# Fitting a helical minibinder to an arginine-rich surface

How do you grip a surface that mixes positive charges with small hydrophobic patches? Arginine and lysine are flexible and comfortable in water, so a binder has to compensate for the water it displaces while also fitting the nonpolar groups nearby. That is the problem posed by this site on the ribonuclease P protein component from Alphaproteobacteria.

Target sequence: MRRLKKRAEFVRVARGSRVGRSAFSLQANDRELVEPGVGFTVTKQTGNSPQRNRIRRRLRAAVKACETHFQPQHDYVLVGRREALSMPFDRLVHELGGAIPKVHARKKN

Starting 70-residue minibinder: NEEEEREEAGFIADVIILAYADGAAAGVREFIDLLRGMKVSPKIQPRLDEAIRQLQSLLAEAEAREAAQQ

The two are predicted to dock like this:
Amino acid sequence: MRRLKKRAEFVRVARGSRVGRSAFSLQANDRELVEPGVGFTVTKQTGNSPQRNRIRRRLRAAVKACETHFQPQHDYVLVGRREALSMPFDRLVHELGGAIPKVHARKKN
Amino acid sequence: NEEEEREEAGFIADVIILAYADGAAAGVREFIDLLRGMKVSPKIQPRLDEAIRQLQSLLAEAEAREAAQQ
Repeated sequence: MRRLKKRAEFVRVARGSRVGRSAFSLQANDRELVEPGVGFTVTKQTGNSPQRNRIRRRLRAAVKACETHFQPQHDYVLVGRREALSMPFDRLVHELGGAIPKVHARKKN
Repeated sequence: NEEEEREEAGFIADVIILAYADGAAAGVREFIDLLRGMKVSPKIQPRLDEAIRQLQSLLAEAEAREAAQQ
């Protein structure tokens, strides 16, 4: 999957659809590029630098485990929450797998 | 309905998170504009108004910091 890095990409995905979970929120919006894109956001309020890096790594690993669930011509952003530090990884993957079809069923913001 | 209100509140919270993660005046302006374009349930409108005020304060801080570094 392609990695989102530009501010404009994050703004555009934020205008799309959203679903909340305890360890993250998942945002999605459509786009022309076939390869799906993913971005990660973890704020300083969520934890210290090592904790934020751990959240990013765990969410990135969960995205890889669910890679076939992500749809072409869509970009996604995961907003990490503190519970992503400690949630068992298999549960994190399961939560993400359920969130993907749900976010596609939601109305845009 | 309650589900829509919950998602609206969650979206507002996420935009605040995204604005703080960006931190630059240009980025915070983009997220303020995003909030200003939202249409939300009447129950959620006060929360949206508060979030805009919070980000306007963040913007002022970012602008001051950037001006001091110029």

All structures and binding changes here come from a model's assessment of each interface, not from measurement. Each candidate is compared with the baseline, the best design up to that point.

## 1. L34->V

L34->V is predicted to improve binding greatly. On the binder's second helix, leucine rests against target A14 and R15, while the shorter valine keeps only R15. A smaller side chain may let the helix settle more comfortably, though the contacts alone don't explain the gain. V34 joins the baseline.

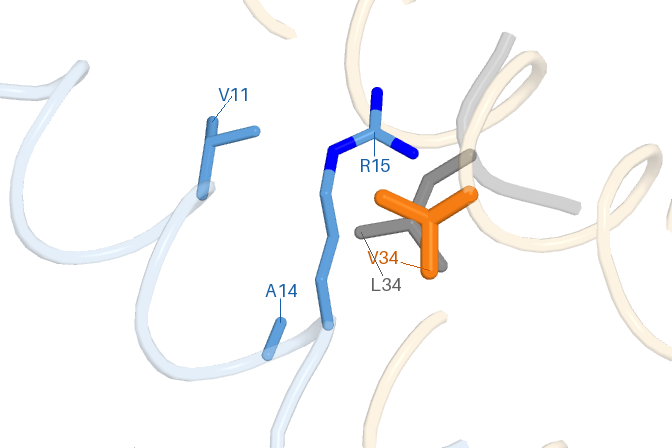
L34->V beside target V11, A14 and R15, with the old side chain gray, the new one orange and target residues blue. Each close-up shows one of several predicted models, with close polar atoms joined by dashes; only those that persist from model to model count as bonds in the text.

## 2. F31->P

With F31->P, predicted binding is much weaker. The phenylalanine covers a hydrophobic patch at target F10 and V11, and the variant has no reliable pose. Proline removes that cover and probably distorts the second helix too.

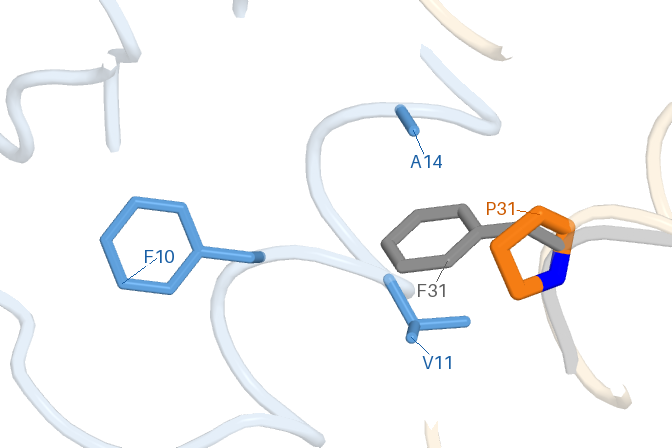
F31->P overlaid on the baseline pose, near target F10, V11 and A14.

## 3. E3->Q

E3->Q is strongly disfavored by the calculation. Near the start of the first helix, E3 only grazes target R106, yet the neutral variant cannot be placed confidently. Longer-range attraction to the positive surface may matter more than this slight contact suggests.

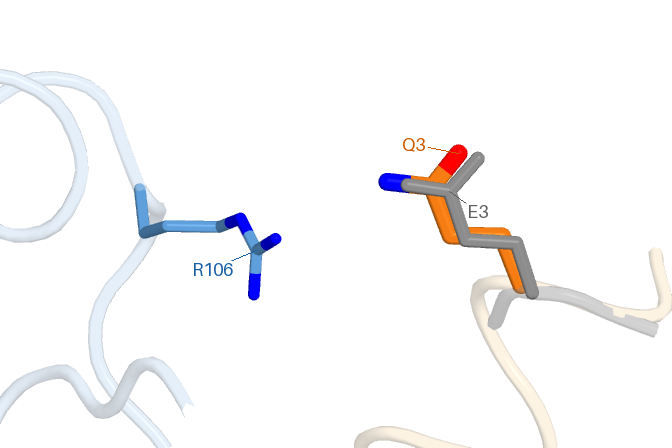
E3->Q overlaid on the baseline pose, beside target R106.

## 4. L18->F + A26->P

The predicted effect of L18->F + A26->P is strongly negative. In the baseline, binder L18 meets target T41 and binder A26 brushes target R7. No convincing pose remains, and either the bulky ring or a proline in the second helix could be responsible.

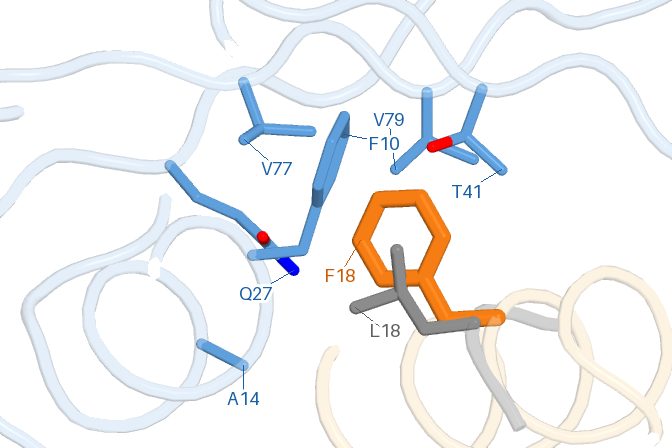
L18->F overlaid on the baseline pose, among target F10, Q27, T41 and V79.

## 5. I17->F

I17->F is predicted to impair binding severely. Isoleucine on the first helix nestles against target T43 and V79, whereas the variant's placement is uncertain. Both side chains are hydrophobic, so the likely problem is the ring's size and shape.

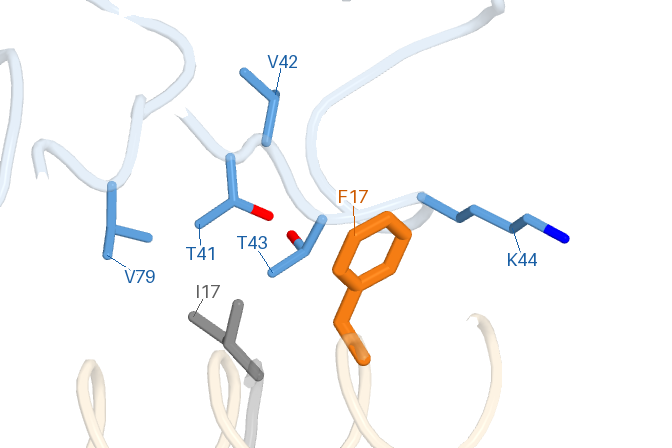
I17->F near target T41, T43 and V79.

## 6. A26->V

For A26->V, predicted binding is far weaker. Valine presses against target R7, which alanine hardly reaches, but the backbone hydrogen bond from binder G10 to target R18 disappears. Extra bulk here may nudge the rest of the binder out of position.

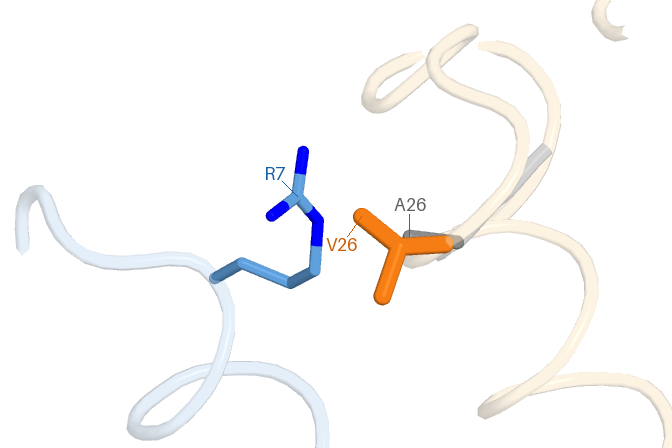
A26->V beside target R7.

## 7. E7->R

E7->R is disfavored by the calculation. Binder E7, on the first helix, forms salt bridges with target R18 and R106. Arginine finds no lasting partner, probably because like charges repel. The pose shifts, with binder D14 trading its hydrogen bond to target S25 for one to Q27, and binder L18 leaving target T41.

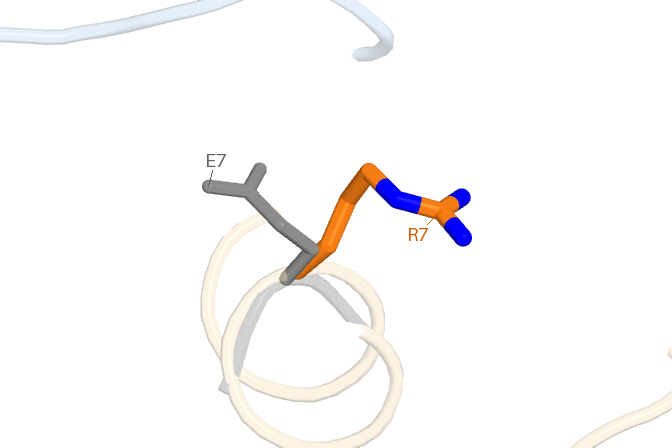
E7->R with the old binder overlaid on the new pose, where no target residue is close enough to draw.

## 8. F31->M

F31->M has a large negative predicted effect. Methionine is hydrophobic and suits a helix, yet no dependable pose emerges. Together with the proline result, this suggests that target F10 and V11 prefer a broad, rigid ring.

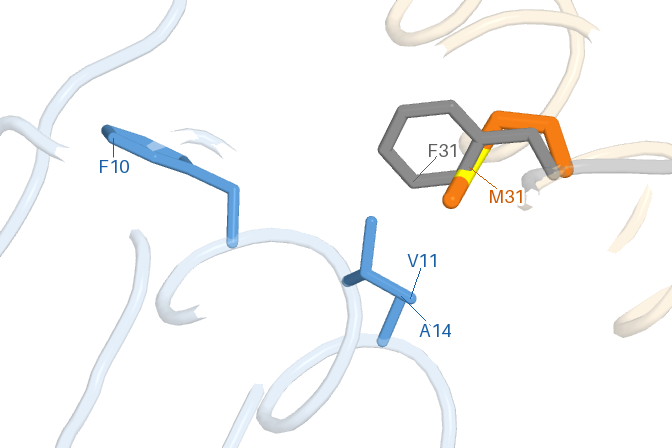
F31->M overlaid on the baseline pose, facing target F10, V11 and A14.

## 9. L18->Y

L18->Y makes predicted binding much weaker. Leucine fits against target T41, but with tyrosine the model cannot settle on a complex. Both candidates with a ring here fare poorly, which points to limited room.

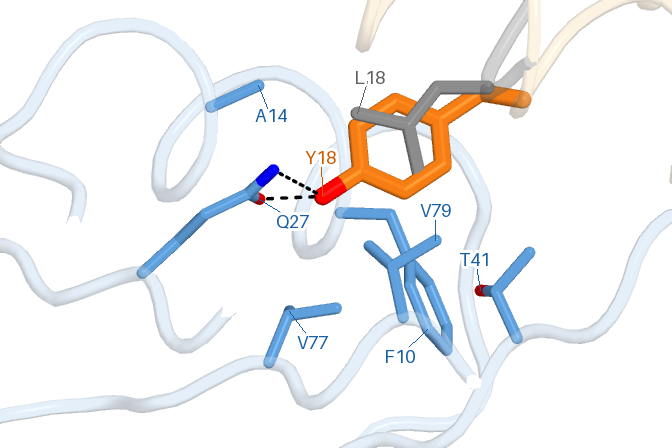
L18->Y among target F10, Q27, T41, V77 and V79.

## 10. D14->K + L18->V

D14->K + L18->V is heavily disfavored by the calculation. On the first helix, D14 forms a salt bridge with target R18 and a hydrogen bond with S25. Lysine reverses that charge, while valine shortens the side chain facing target T41. The pose becomes unreliable, and the two effects cannot be separated.

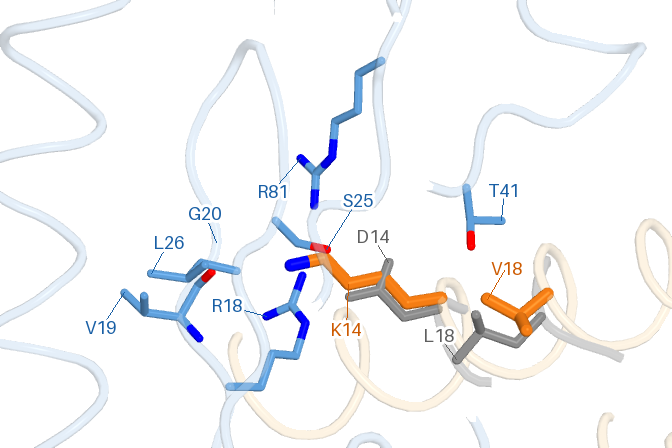
D14->K + L18->V overlaid on the baseline pose, near target R18, S25 and T41.

## 11. F11->Q

With F11->Q, predicted binding is much stronger. The first-helix phenylalanine lies against target A14 and R18. Glutamine stays against R18 and adds hydrogen bonds to the target's A14 backbone and N109, plausibly satisfying polar groups that a ring cannot.

Elsewhere, binder E7, D14 and V34 gain packing with target V19, V79 and A14, respectively, although target R18 loses its hydrogen bond to binder G10 and its packing with D14. Q11 is carried forward alongside V34.

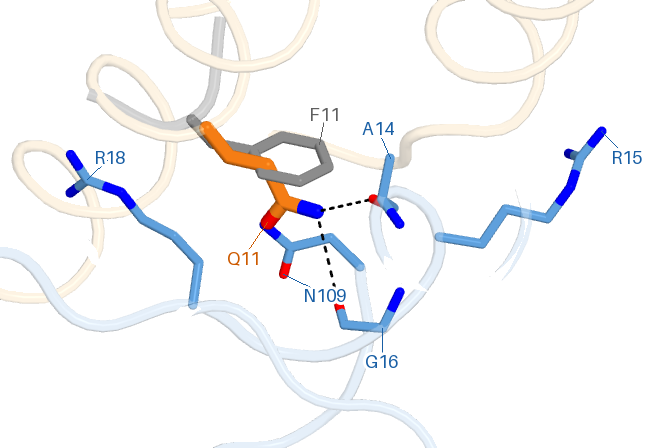
F11->Q near target A14, G16, R18 and N109.

## 12. G10->F + A21->Q

G10->F + A21->Q is predicted to impair binding sharply. These small first-helix residues skim target R18 and T41, respectively, and enlarging both leaves no trustworthy pose. Crowding at either spot is plausible.

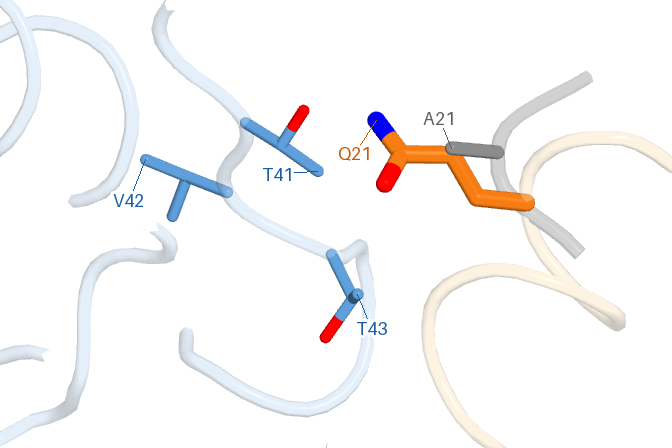
A21->Q beside target T41, V42 and T43.

## 13. Q11->L + E30->I

For Q11->L + E30->I, the predicted effect is strongly negative. Leucine cannot make glutamine's hydrogen bonds to target A14 and N109, and isoleucine replaces a glutamate lying against target V11. The binder adopts a different pose, with L11 on target R60 and K64, and I30 on target F89 and D90. Either swap could drive the move.

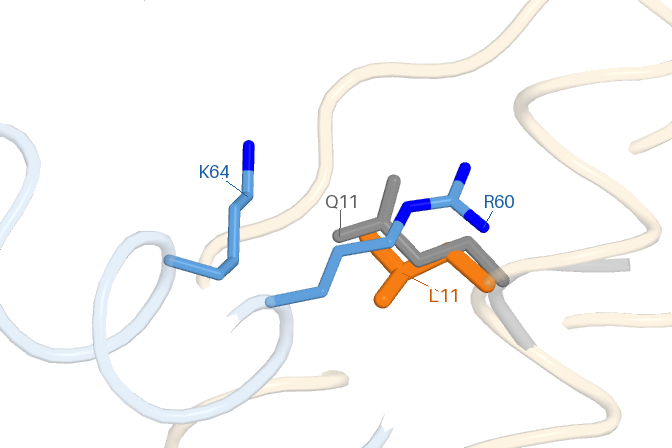
Q11->L near target R60 and K64, with the old binder overlaid on the new pose.

## 14. E4->M + D33->V

E4->M + D33->V weakens predicted binding. Binder E4 has a salt bridge to target K107, while methionine makes no stable contact. Binder position 33 only brushes target R15 either way. The lost bridge may matter, but both swaps remove negative charge.

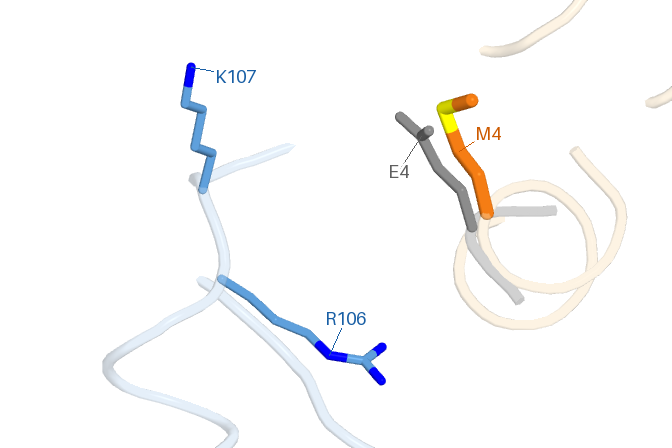
E4->M beside target R106 and K107.

## 15. E7->R + A21->V

E7->R + A21->V is strongly disfavored by the calculation. In this baseline, binder E7 pairs with target R18, lies against V19 and R106, and hydrogen bonds to the G20 backbone. The variant has no credible pose. Repulsion is again a likely factor, though valine could also crowd target T41.

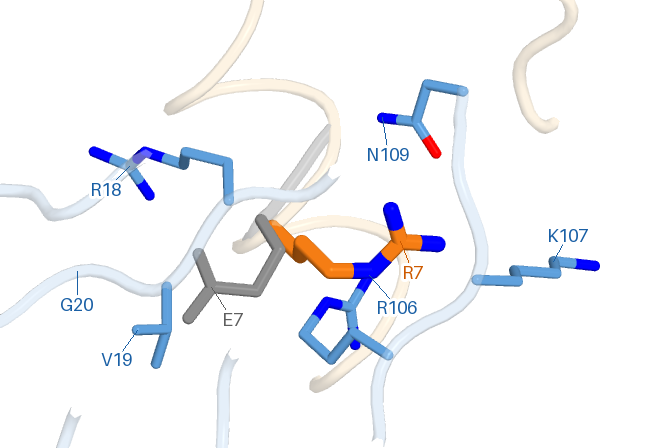
E7->R overlaid on the baseline pose, near target R18, V19, G20 and R106.

## 16. D14->S

After D14->S, predicted binding is far weaker. Aspartate links target R18 and S25 while resting on V79, and without it the binder's placement is uncertain. Serine can hydrogen bond, but probably lacks the reach and charge this position needs.

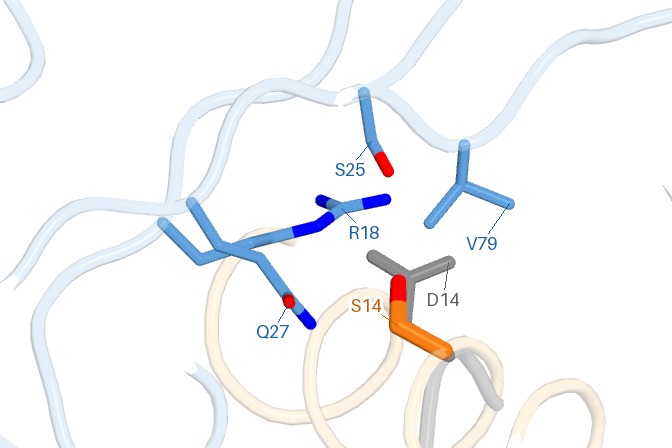
D14->S overlaid on the baseline pose, near target R18, S25, Q27 and V79.

## 17. E7->N + E8->Q

E7->N + E8->Q is predicted to improve binding. Asparagine gives up the salt bridge to target R18, but hydrogen bonds to its backbone and side chain and to R106, lying against both arginines. Binder position 8 goes from no steady contact to grazing target N109. The contacts change most at position 7, but neither swap is tested alone. Both are kept.

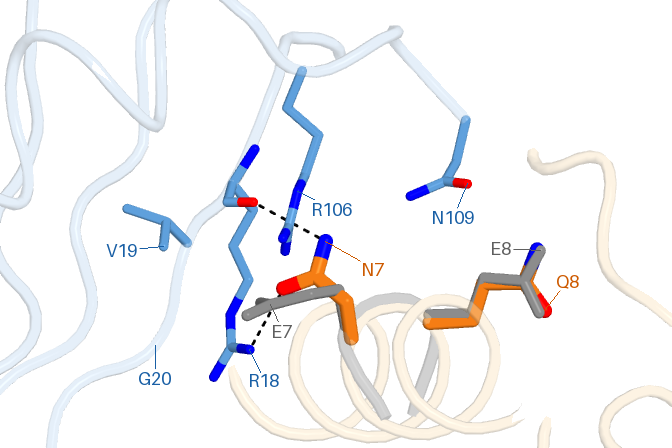
E7->N + E8->Q near target R18, R106 and N109.

## What this target wants from a binder

Candidate 17 is the best design overall, carrying E7->N + E8->Q + F11->Q + L34->V. Its modelled interface is confident, and its predicted binding is much stronger than the starting design's.

Final sequence: NEEEERNQAGQIADVIILAYADGAAAGVREFIDVLRGMKVSPKIQPRLDEAIRQLQSLLAEAEAREAAQQ

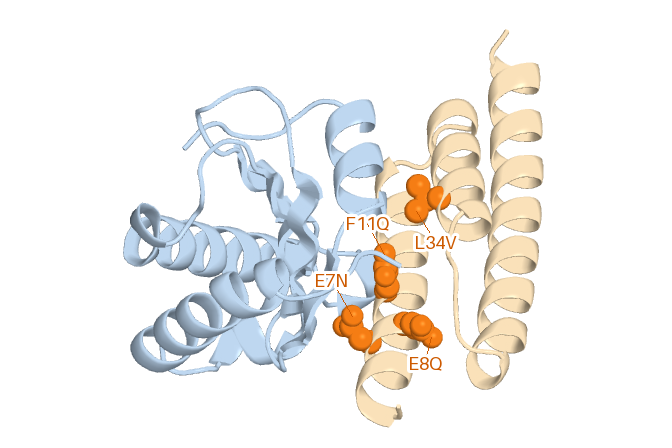
The final complex, with the target pale blue, the binder pale orange and side chains that differ from the start as orange spheres.

The predictions favor a row of polar side chains along the binder's first helix. Acids suit position 3, paired with target K102 and R106, and position 14, engaging target R18 and S25. Between them, the neutral amides N7 and Q11 hydrogen bond to both backbone and side chains of the target. Binder D22 adds a salt bridge to target R7, and binder K39 a backbone hydrogen bond to target N109, though neither position is varied.

At the hydrophobic contacts, the predictions favor particular shapes: aliphatic I17 and L18 against target T43, V79 and T41, aromatic F31 over target F10 and V11, and compact V34 beside target A14 and R15.

On the binder, they disfavor arginine at 7, loss of the acid at 3 or 14, rings at 17 or 18, valine in place of alanine at 26, and proline or methionine at 31.